# A nanobody on the β-sheet of a YchJ-like domain

The surface covered by this binder is mostly β-sheet, on a YchJ-like middle NTF2-like domain-containing protein from Gammaproteobacteria. Glycines and an alanine leave part of the sheet exposed beside a methionine and a tyrosine, and charged side chains lie around them. The binder is a nanobody with three recognition loops, CDR1, CDR2 and CDR3.

Target sequence: MSGKSVAKTPKQLMRARFSAYTIGGHGQYLMDTWHPAYSRGNTANSLSLKTHDWRSLQILRAGQDGNKGGVEFVADFVDNQGVLQRHHEMSYFERHKGRWYYTDGRVDIRPIEQAKDAG

Starting nanobody: QVQLVESGGGLVQTGGSLRLSCAASGRDLFRYPAGWFRQAPGKEREFVSSIIWFSGETFYANSVKGRFTISRDNAKNTVYLQMNSLKAEDTAVYYCAAKEYFGELELRAEEVDYWGQGTQVTVSS

Folding the sequences together gives this model.
């Protein structure tokens, strides 16, 4: 495939990486787009495993300033006990030699339906 | 740790302008919403303006909209407040503020992680 699918913005990269996690089997892409200073301890094989039953994605805000970028998003998934969880993340990105890389993020995960089902 | 140092305060006549600066050290402000609060004598500290650096989104208290502009300079790790059309009621100590971002749309005083020392702004007629 000679076509270029290099993400041009942090938002595009975040969407592509989320898709890779959701589909599974794309750990090499995840490693290739993860800044090497931040990705130690991970392998393409481990990242190829599906981790969650992802049900939705909503980008709340995204932007960049020079070679630094940020994307804030929520993504809902169903955990192993059938509980709907909301993954809220602020992800950071750096651009090096014209390419964007994911670096790290701040994550908060909370159940959505706990109050409704308390009955 | 982030250290914040304000400058640019002073005495100005009604209708005049001032530009406050807040230089940060210790860490890059990119990950910290930053902003300005002010405190007049006998009053509680009140929100003036903030900016979410990576998105460029800005927020203003109703009392300063259209007169004040918040901005940032990545190269200098500095946040600015341009204050135009100043009024006597703008007289206060102005404080630079920052917090680690996670979903907050504006800074609330009780949630601020880092404060500057403050700079006095006095507007006289």
């Amino acid at each position: 495939m000679s076509g270029k699918s290099v993400a041009k913005t942090p938002k595009q990269l975040m969407r592509a990486r989320f898709s890779a996690y959701t589909i599974g089997g794309h750990g090499q892409y995840l490693m290739d787009t993860w800044h090497p200073a931040y990705s130690r301890g991970n392998t393409a094989n481990s990242l190829s495993l599906k981790t969650h039953d992802w049900r939705s994605l909503q980008i709340l805000r995204a932007g960049q300033d020079g070679n630094k970028g940020g994307v804030e998003f929520v993504a809902d998934f169903v955990d192993n006990q059938g509980v709907l969880q909301r993954h809220h993340e602020m992800s950071y990105f750096e651009r090096h030699k014209g390419r964007w890389y994911y670096t790290d993020g701040r994550v908060d995960i909370r159940p959505i339906e706990q109050a409704k089902d308390a009955g | 740790q982030v250290q914040l140092v304000e400058s640019g305060g002073g005495l100005v006549q009604t209708g005049g302008s001032l530009r406050l600066s807040c230089a940060a050290s210790g860490r890059d402000l990119f990950r910290y919403p930053a902003g300005w609060f002010r405190q007049a004598p006998g009053k509680e500290r009140e929100f003036v303006s903030s900016i979410i650096w990576f998105s460029g989104e800005t927020f203003y208290a109703n009392s300063v909209k259209g007169r004040f502009t918040i901005s940032r300079d990545n190269a200098k790790n500095t946040v600015y407040l341009q204050m135009n059309s100043l009024k006597a009621e703008d007289t206060a100590v102005y404080y630079c503020a920052a917090k680690e971002y996670f979903g907050e749309l504006e800074l609330r005083a009780e949630e601020v992680d880092y404060w500057g020392q403050g700079t006095q702004v006095t507007v006289s007629s």

Residues are numbered sequentially along each chain, not by an antibody convention. All structures and binding effects described here are computed estimates, which only experiments could confirm. Each trial edits the baseline, meaning the best nanobody so far.

## The glycine-rich patch and its borders

Trial 1 changes phenylalanine 30 to leucine in CDR1 and phenylalanine 54 to serine in CDR2. Phe30 rests against the target's Lys68, Gly69 and Tyr92. Phe54 covers the target's Arg61, Ala62, Gly70 and Met90, with a main-chain hydrogen bond to Gln64. The variant comes out far behind in the prediction. It cannot be placed reliably on the target. Flat rings plausibly suit a surface with so much exposed backbone, but this trial cannot divide the loss between the edits.

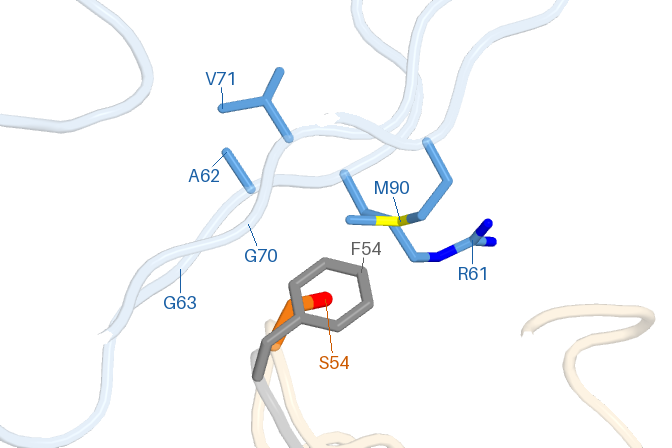
Phenylalanine 54 to serine, overlaid on the earlier pose, with the old side chain gray, the new one orange, and target residues including Arg61, Gly70 and Met90 blue. These views use one predicted model apiece and draw its polar contacts as dashes; the discussion ignores those that don't recur across predictions.

Trial 2 changes serine 55 to arginine, at a CDR2 position that lies against the target's Arg61. The edit is expected to hurt. No dependable binding geometry emerges, though a long, positive side chain could both crowd and repel the target's arginine.

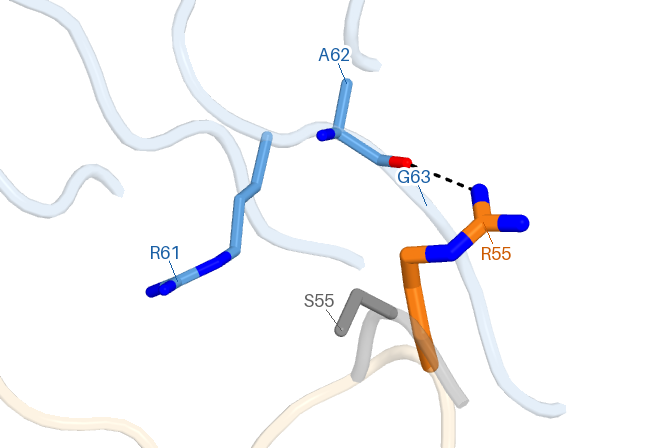
Serine 55 to arginine, beside the target's Arg61, Ala62 and Gly63.

Trial 3 combines isoleucine 52 to tyrosine in CDR2 with glycine 103 to arginine in CDR3. Ile52 grazes the target's Arg61, and the Gly103 backbone hydrogen-bonds to the target's Glu72. The pair underperforms in silico, and its placement is uncertain. Either larger side chain might lack room, and replacing glycine could also restrict the shape of the loop.

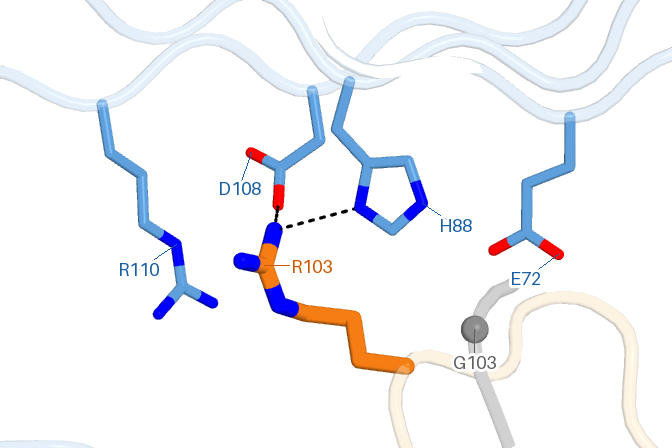
Glycine 103 to arginine, with the target's Glu72, His88, Asp108 and Arg110.

Trial 4 changes phenylalanine 54 to isoleucine, replacing the ring that spans the target's Arg61, Ala62, Gly70 and Met90. The modelled interface deteriorates, leaving no trustworthy contacts to inspect. Hydrophobicity alone seems insufficient here, perhaps because a branched chain cannot lie against the sheet as a ring does.

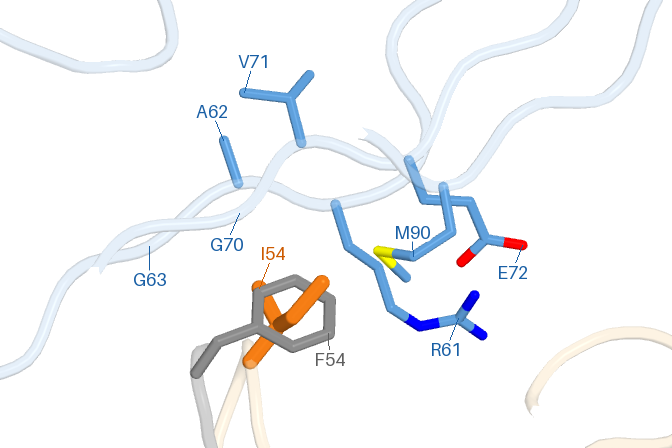
Phenylalanine 54 to isoleucine, near the target's Arg61, Ala62, Gly70 and Met90.

Trial 5 changes tryptophan 53 to glycine, removing a CDR2 ring that only brushes the target's Asp65. This variant comes out ahead in the prediction and becomes the baseline. Gly53 has no persistent partner. Elsewhere, the binder's Phe30 trades the target's Tyr92 for Asp65, its Asn74 leaves Asp65, and its Tyr101 loses a hydrogen bond to the target's Arg61. The benefit is probably indirect, with less bulk or more backbone freedom letting the loop settle.

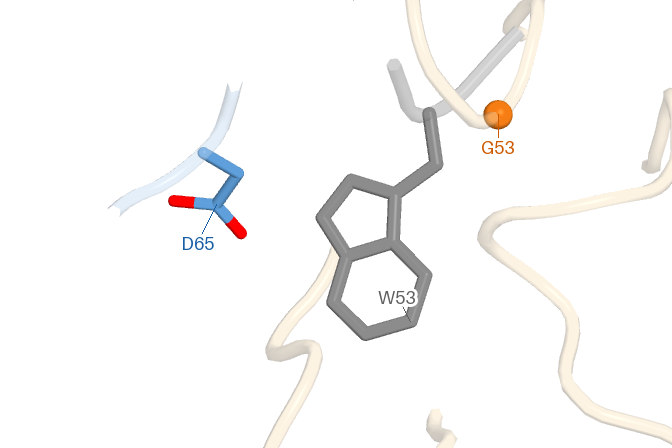
Tryptophan 53 to glycine, beside the target's Asp65.

## Around the target's Tyr92, Met90 and Arg61

Trial 6 makes two CDR1 edits, arginine 31 to glycine and tyrosine 32 to lysine. Arg31 forms a salt bridge with the target's Asp104 and meets its Tyr92 through packing and a backbone hydrogen bond. Tyr32 just reaches the target's Arg106. Together the edits are expected to hurt. Both new residues only skim the target's Met90, with Lys32 also near Tyr92, and the binder's Phe54 shifts from the target's Arg61 to Tyr92. Losing the arginine's contacts is a likely cost, though the lysine may contribute.

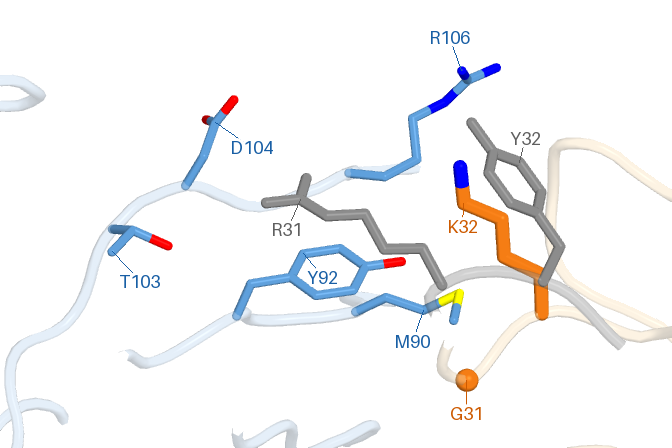
Arginine 31 to glycine and tyrosine 32 to lysine, with the target's Met90, Tyr92, Asp104 and Arg106.

Trial 7 pairs serine 55 to threonine with phenylalanine 102 to tyrosine. In this baseline, Ser55 lightly touches the target's Arg61, Ala62 and Gly63, while Phe102 in CDR3 lies on its Glu72 and Met90. The prediction puts the variant behind. Thr55 grazes only Arg61, and Tyr102 rests on the target's Met90 and Arg106. The binder's Glu57 loses its salt bridge to Arg61, while its framework Arg72 gains one to the target's Asp65. Either the added branch or the added hydroxyl may disturb the fit.

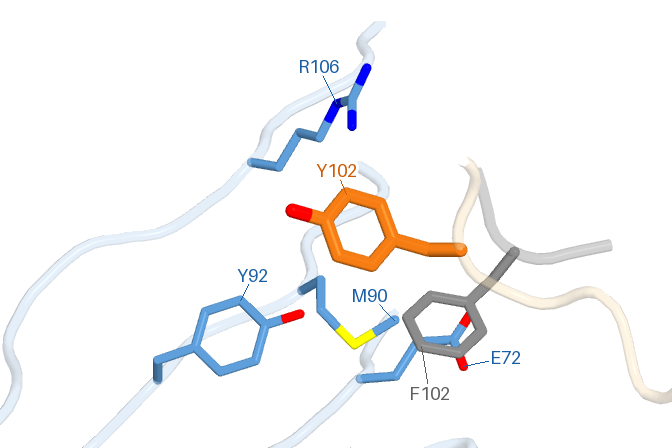
Phenylalanine 102 to tyrosine, among the target's Glu72, Met90, Tyr92 and Arg106.

Trial 8 pairs serine 55 to asparagine with leucine 105 to lysine in CDR3. Both old residues graze the target's Arg61, and Ser55 also brushes Ala62 and Gly63. The modelled interface improves, and both edits join Gly53 in the baseline. Asn55 keeps the same light contacts, while Lys105 brings a positive charge near Arg61, normally a liability. The binder's Arg31 loses its backbone hydrogen bond to the target's Tyr92, but its Phe30, Asn74 and Tyr101 regain the target's Tyr92, Asp65 and Arg61, respectively. These recoveries may outweigh the costs, although neither edit can be credited alone.

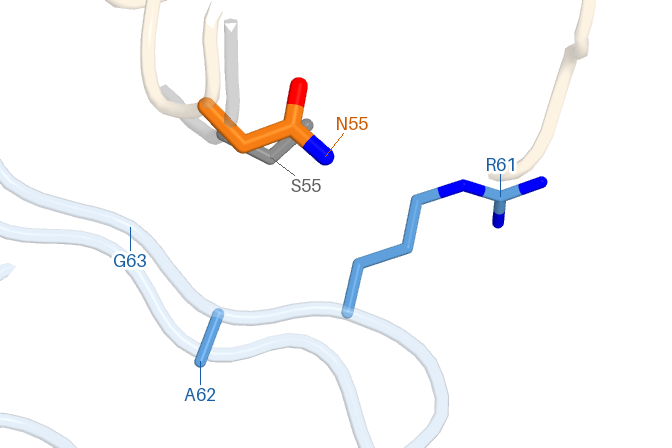
Serine 55 to asparagine, alongside the target's Arg61, Ala62 and Gly63.

## Where CDR1 and CDR2 meet the sheet

Trial 9 changes phenylalanine 30 to leucine by itself. The ring now touches the target's Asp65, Lys68, Gly69 and Tyr92. In silico, the variant underperforms by a wide margin and finds no convincing position on the target. Since leucine is also hydrophobic, the ring's breadth and flatness are probably what matter.

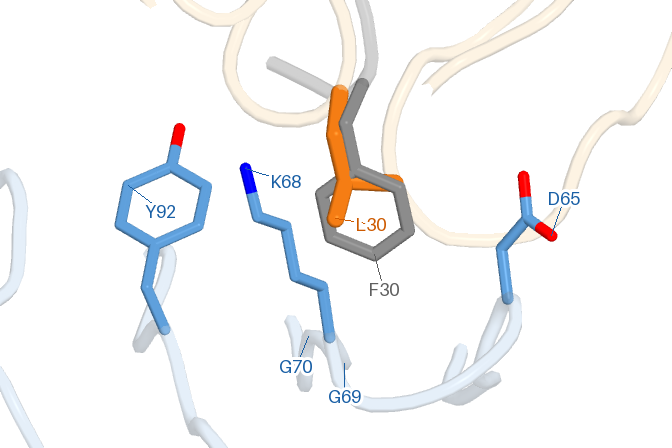
Phenylalanine 30 to leucine, with the target's Asp65, Lys68, Gly69 and Tyr92.

Trial 10 changes asparagine 55 to alanine, removing an amide in glancing contact with the target's Arg61, Ala62 and Gly63. The edit is expected to hurt greatly. Ala55 brushes only Arg61. Neighbouring Phe54 adds packing against the target's Gly63, Val71 and Glu72 but loses its main-chain bond to Gln64. The binder's Phe30 leaves the target's Tyr92, and its Tyr101 no longer hydrogen-bonds to Arg61. Asparagine may therefore help position the loops despite touching little itself.

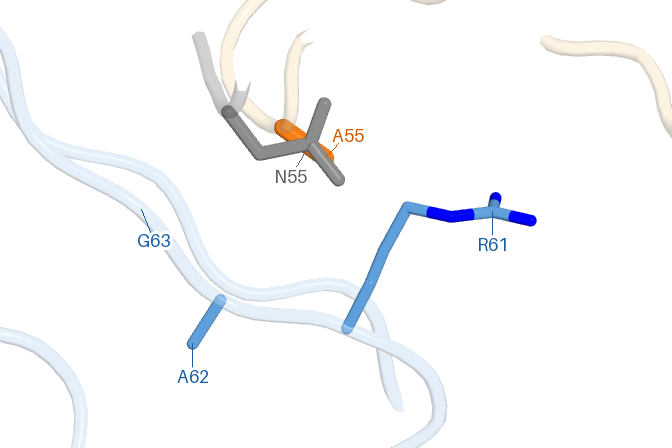
Asparagine 55 to alanine, next to the target's Arg61, Ala62 and Gly63.

Trial 11 combines aspartate 28 to glutamate with arginine 31 to asparagine in CDR1. Asp28 forms a salt bridge with the target's Lys68, and Arg31 forms one with its Asp104 while leaning on Tyr92. The variant falls far behind in the prediction. It docks differently, with Glu28 against the target's Gln81 and near the like-charged Asp79. Asn31 packs against the target's Phe77 and Asp79 and hydrogen-bonds to the latter. The original charge pairs may help hold CDR1 in register, but their separate roles are unresolved.

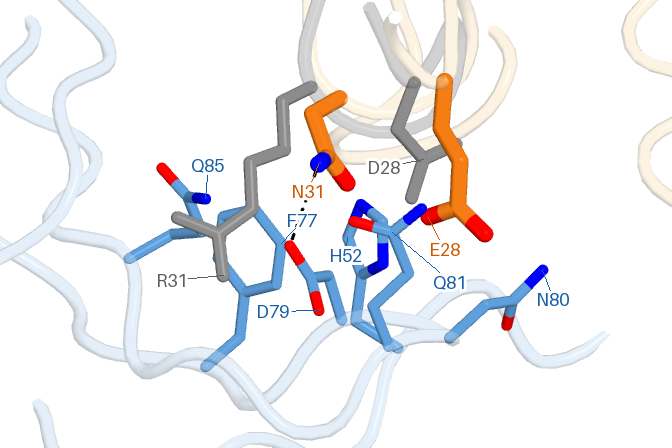
Aspartate 28 to glutamate and arginine 31 to asparagine, with the old binder overlaid on the new pose near the target's Phe77, Asp79 and Gln81.

Trial 12 changes aspartate 28 to proline and phenylalanine 54 to leucine. The aspartate pairs with the target's Lys68, and the ring covers its Arg61, Ala62, Gly70 and Met90. The modelled interface deteriorates sharply, and no reliable arrangement remains. Proline removes a charge and constrains the backbone, while leucine removes an aromatic face, so either could be responsible.

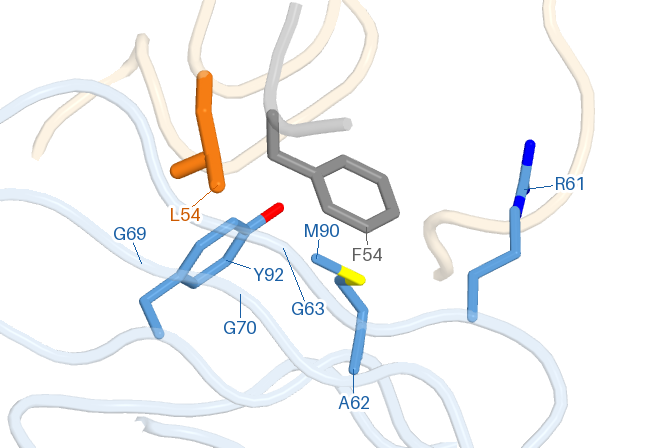
Phenylalanine 54 to leucine, near the target's Arg61, Gly70, Met90 and Tyr92.

Trial 13 makes only the edit of phenylalanine 54 to leucine, over the same patch around the target's Gly70 and Met90. It too comes out far behind in the prediction, without a credible placement, so this edit suffices for a large loss. Taken with the isoleucine and serine variants, it suggests that the patch needs a broad, flat side chain.

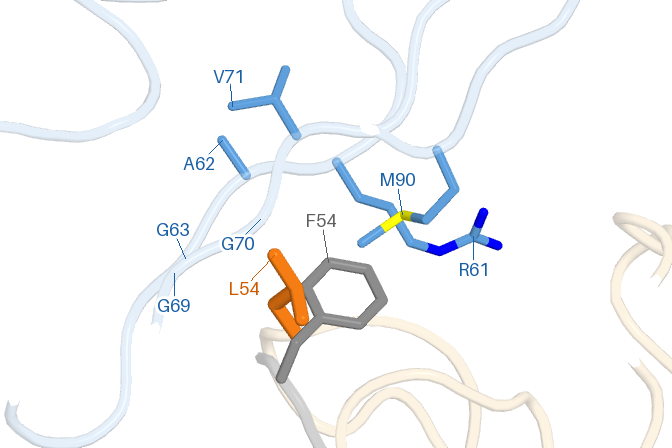
Phenylalanine 54 to leucine, with the target's Ala62, Gly63, Gly70, Val71 and Met90.

## CDR3 and the neighbouring stretch of CDR1

Trial 14 changes tyrosine 101 to tryptophan in CDR3. The tyrosine hydrogen-bonds to the target's Arg61 and Glu72 and lies against Glu72 and Met90. Tryptophan underperforms in silico. It rests on the target's Arg106 instead, and the binder's Phe102 loses contact with the target's Arg106 and Asp108. The larger ring lacks tyrosine's hydroxyl and may also displace its neighbour.

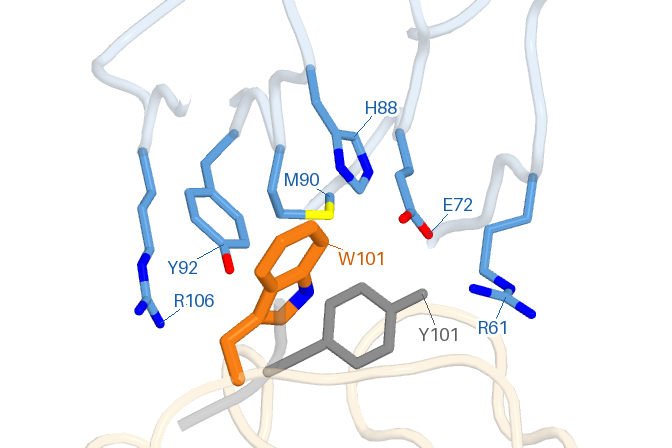
Tyrosine 101 to tryptophan, among the target's Arg61, Glu72, Met90 and Arg106.

Trial 15 changes arginine 31 to lysine, where the binder meets the target's Tyr92 and Asp104. The edit is expected to hurt badly. Yet Lys31 keeps both the packing and the salt bridge, and adds backbone hydrogen bonds to the target's Tyr92 and Arg106. The main-chain bond between the binder's Phe54 and the target's Gln64 is lost. These contacts do not explain so large a drop, though arginine's flat guanidinium group may fit the site better than a simple amine.

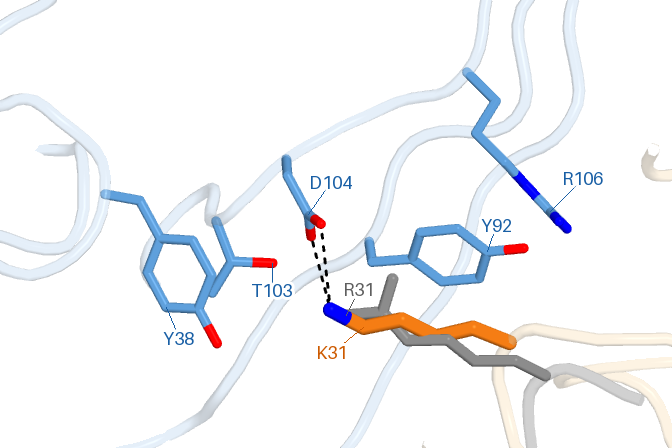
Arginine 31 to lysine, with the target's Tyr38, Tyr92, Asp104 and Arg106.

Trial 16 changes proline 33 to leucine, at a CDR1 position with no lasting target contact. The variant outperforms the baseline in silico, and the edit is carried forward. Leu33 has no steady partner either, but the binder's Ile52 now packs against the target's Arg61, and its Phe102 reaches the target's Val107. Leucine may alter how the loops support one another. The main-chain bond from Phe54 to the target's Gln64 disappears here too, so its loss alone is unlikely to explain trials 10 and 15.

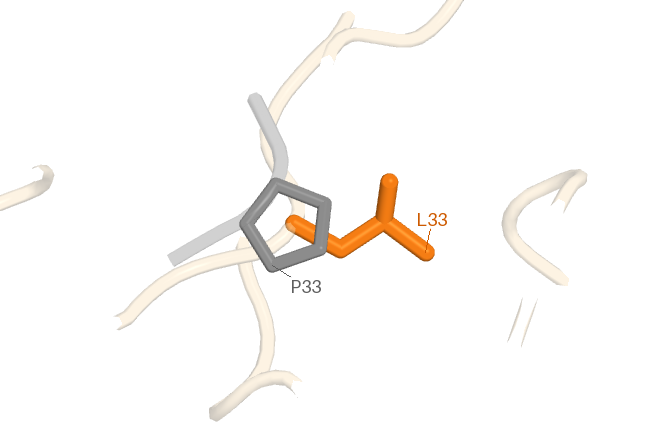
Proline 33 to leucine, with no target residue close enough to be drawn.

Trial 17 changes tyrosine 101 to lysine and phenylalanine 102 to glutamate. Tyr101 engages the target's Arg61, Glu72 and Met90, while Phe102 spreads across its His88, Glu89, Met90, Arg106, Val107 and Asp108. The modelled interface deteriorates severely. Lys101 merely grazes Arg106, and Glu102 touches Met90 and hydrogen-bonds to the target's Tyr92. The binder's Glu100 gains a salt bridge to Arg106, while its Ile52 leaves Arg61. The new polar contacts apparently cannot replace what the two rings provide together.

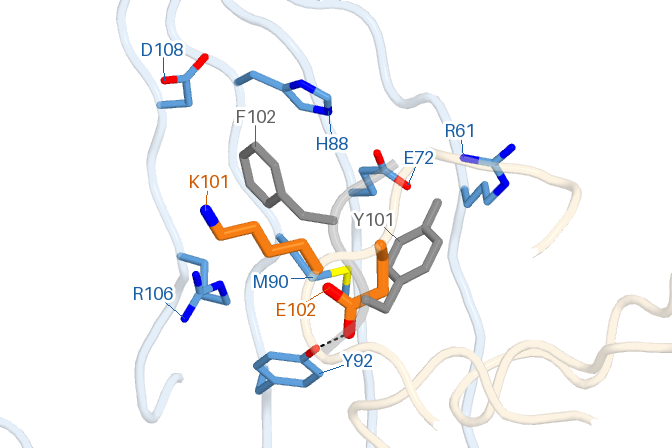
Tyrosine 101 to lysine and phenylalanine 102 to glutamate, with the target's Glu72, Met90, Tyr92 and Arg106.

## The interface as a whole

The best design is that of trial 16, which comes out far ahead of the starting nanobody in the prediction and has a confidently modelled interface. It carries proline 33 to leucine, tryptophan 53 to glycine, serine 55 to asparagine and leucine 105 to lysine.

Final nanobody: QVQLVESGGGLVQTGGSLRLSCAASGRDLFRYLAGWFRQAPGKEREFVSSIIGFNGETFYANSVKGRFTISRDNAKNTVYLQMNSLKAEDTAVYYCAAKEYFGEKELRAEEVDYWGQGTQVTVSS

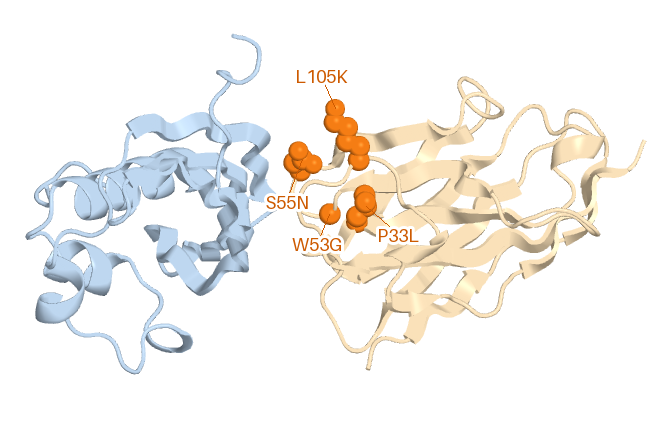
The whole final complex, with the target pale blue, the binder pale orange, and side chains that differ from the start as orange spheres.

The predictions favor a binder that lays aromatic rings on this sheet. Phenylalanine at position 30 suits the target's Gly69 and Tyr92, and phenylalanine at 54 suits its Gly70 and Met90. Tyrosine at 101 links the target's Arg61 and Glu72. Phenylalanine at 102 covers the strands bearing its His88 and Arg106, although that position is only edited in pairs. Around the rings, the binder's Asp28, Arg31 and Glu57 complement the target's Lys68, Asp104 and Arg61. Of these, only Arg31 is tested alone, and lysine is no substitute for it.

The predicted gains come from positions that touch the target lightly or not at all: leucine at 33, glycine at 53, and asparagine at 55 together with lysine at 105. The predictions disfavor aliphatic replacements at 30 or 54, tryptophan at 101, charges in place of the rings at 101 and 102, and arginine or alanine at 55. On this surface, they favor keeping the rings and charge pairs while adjusting the loop residues around them.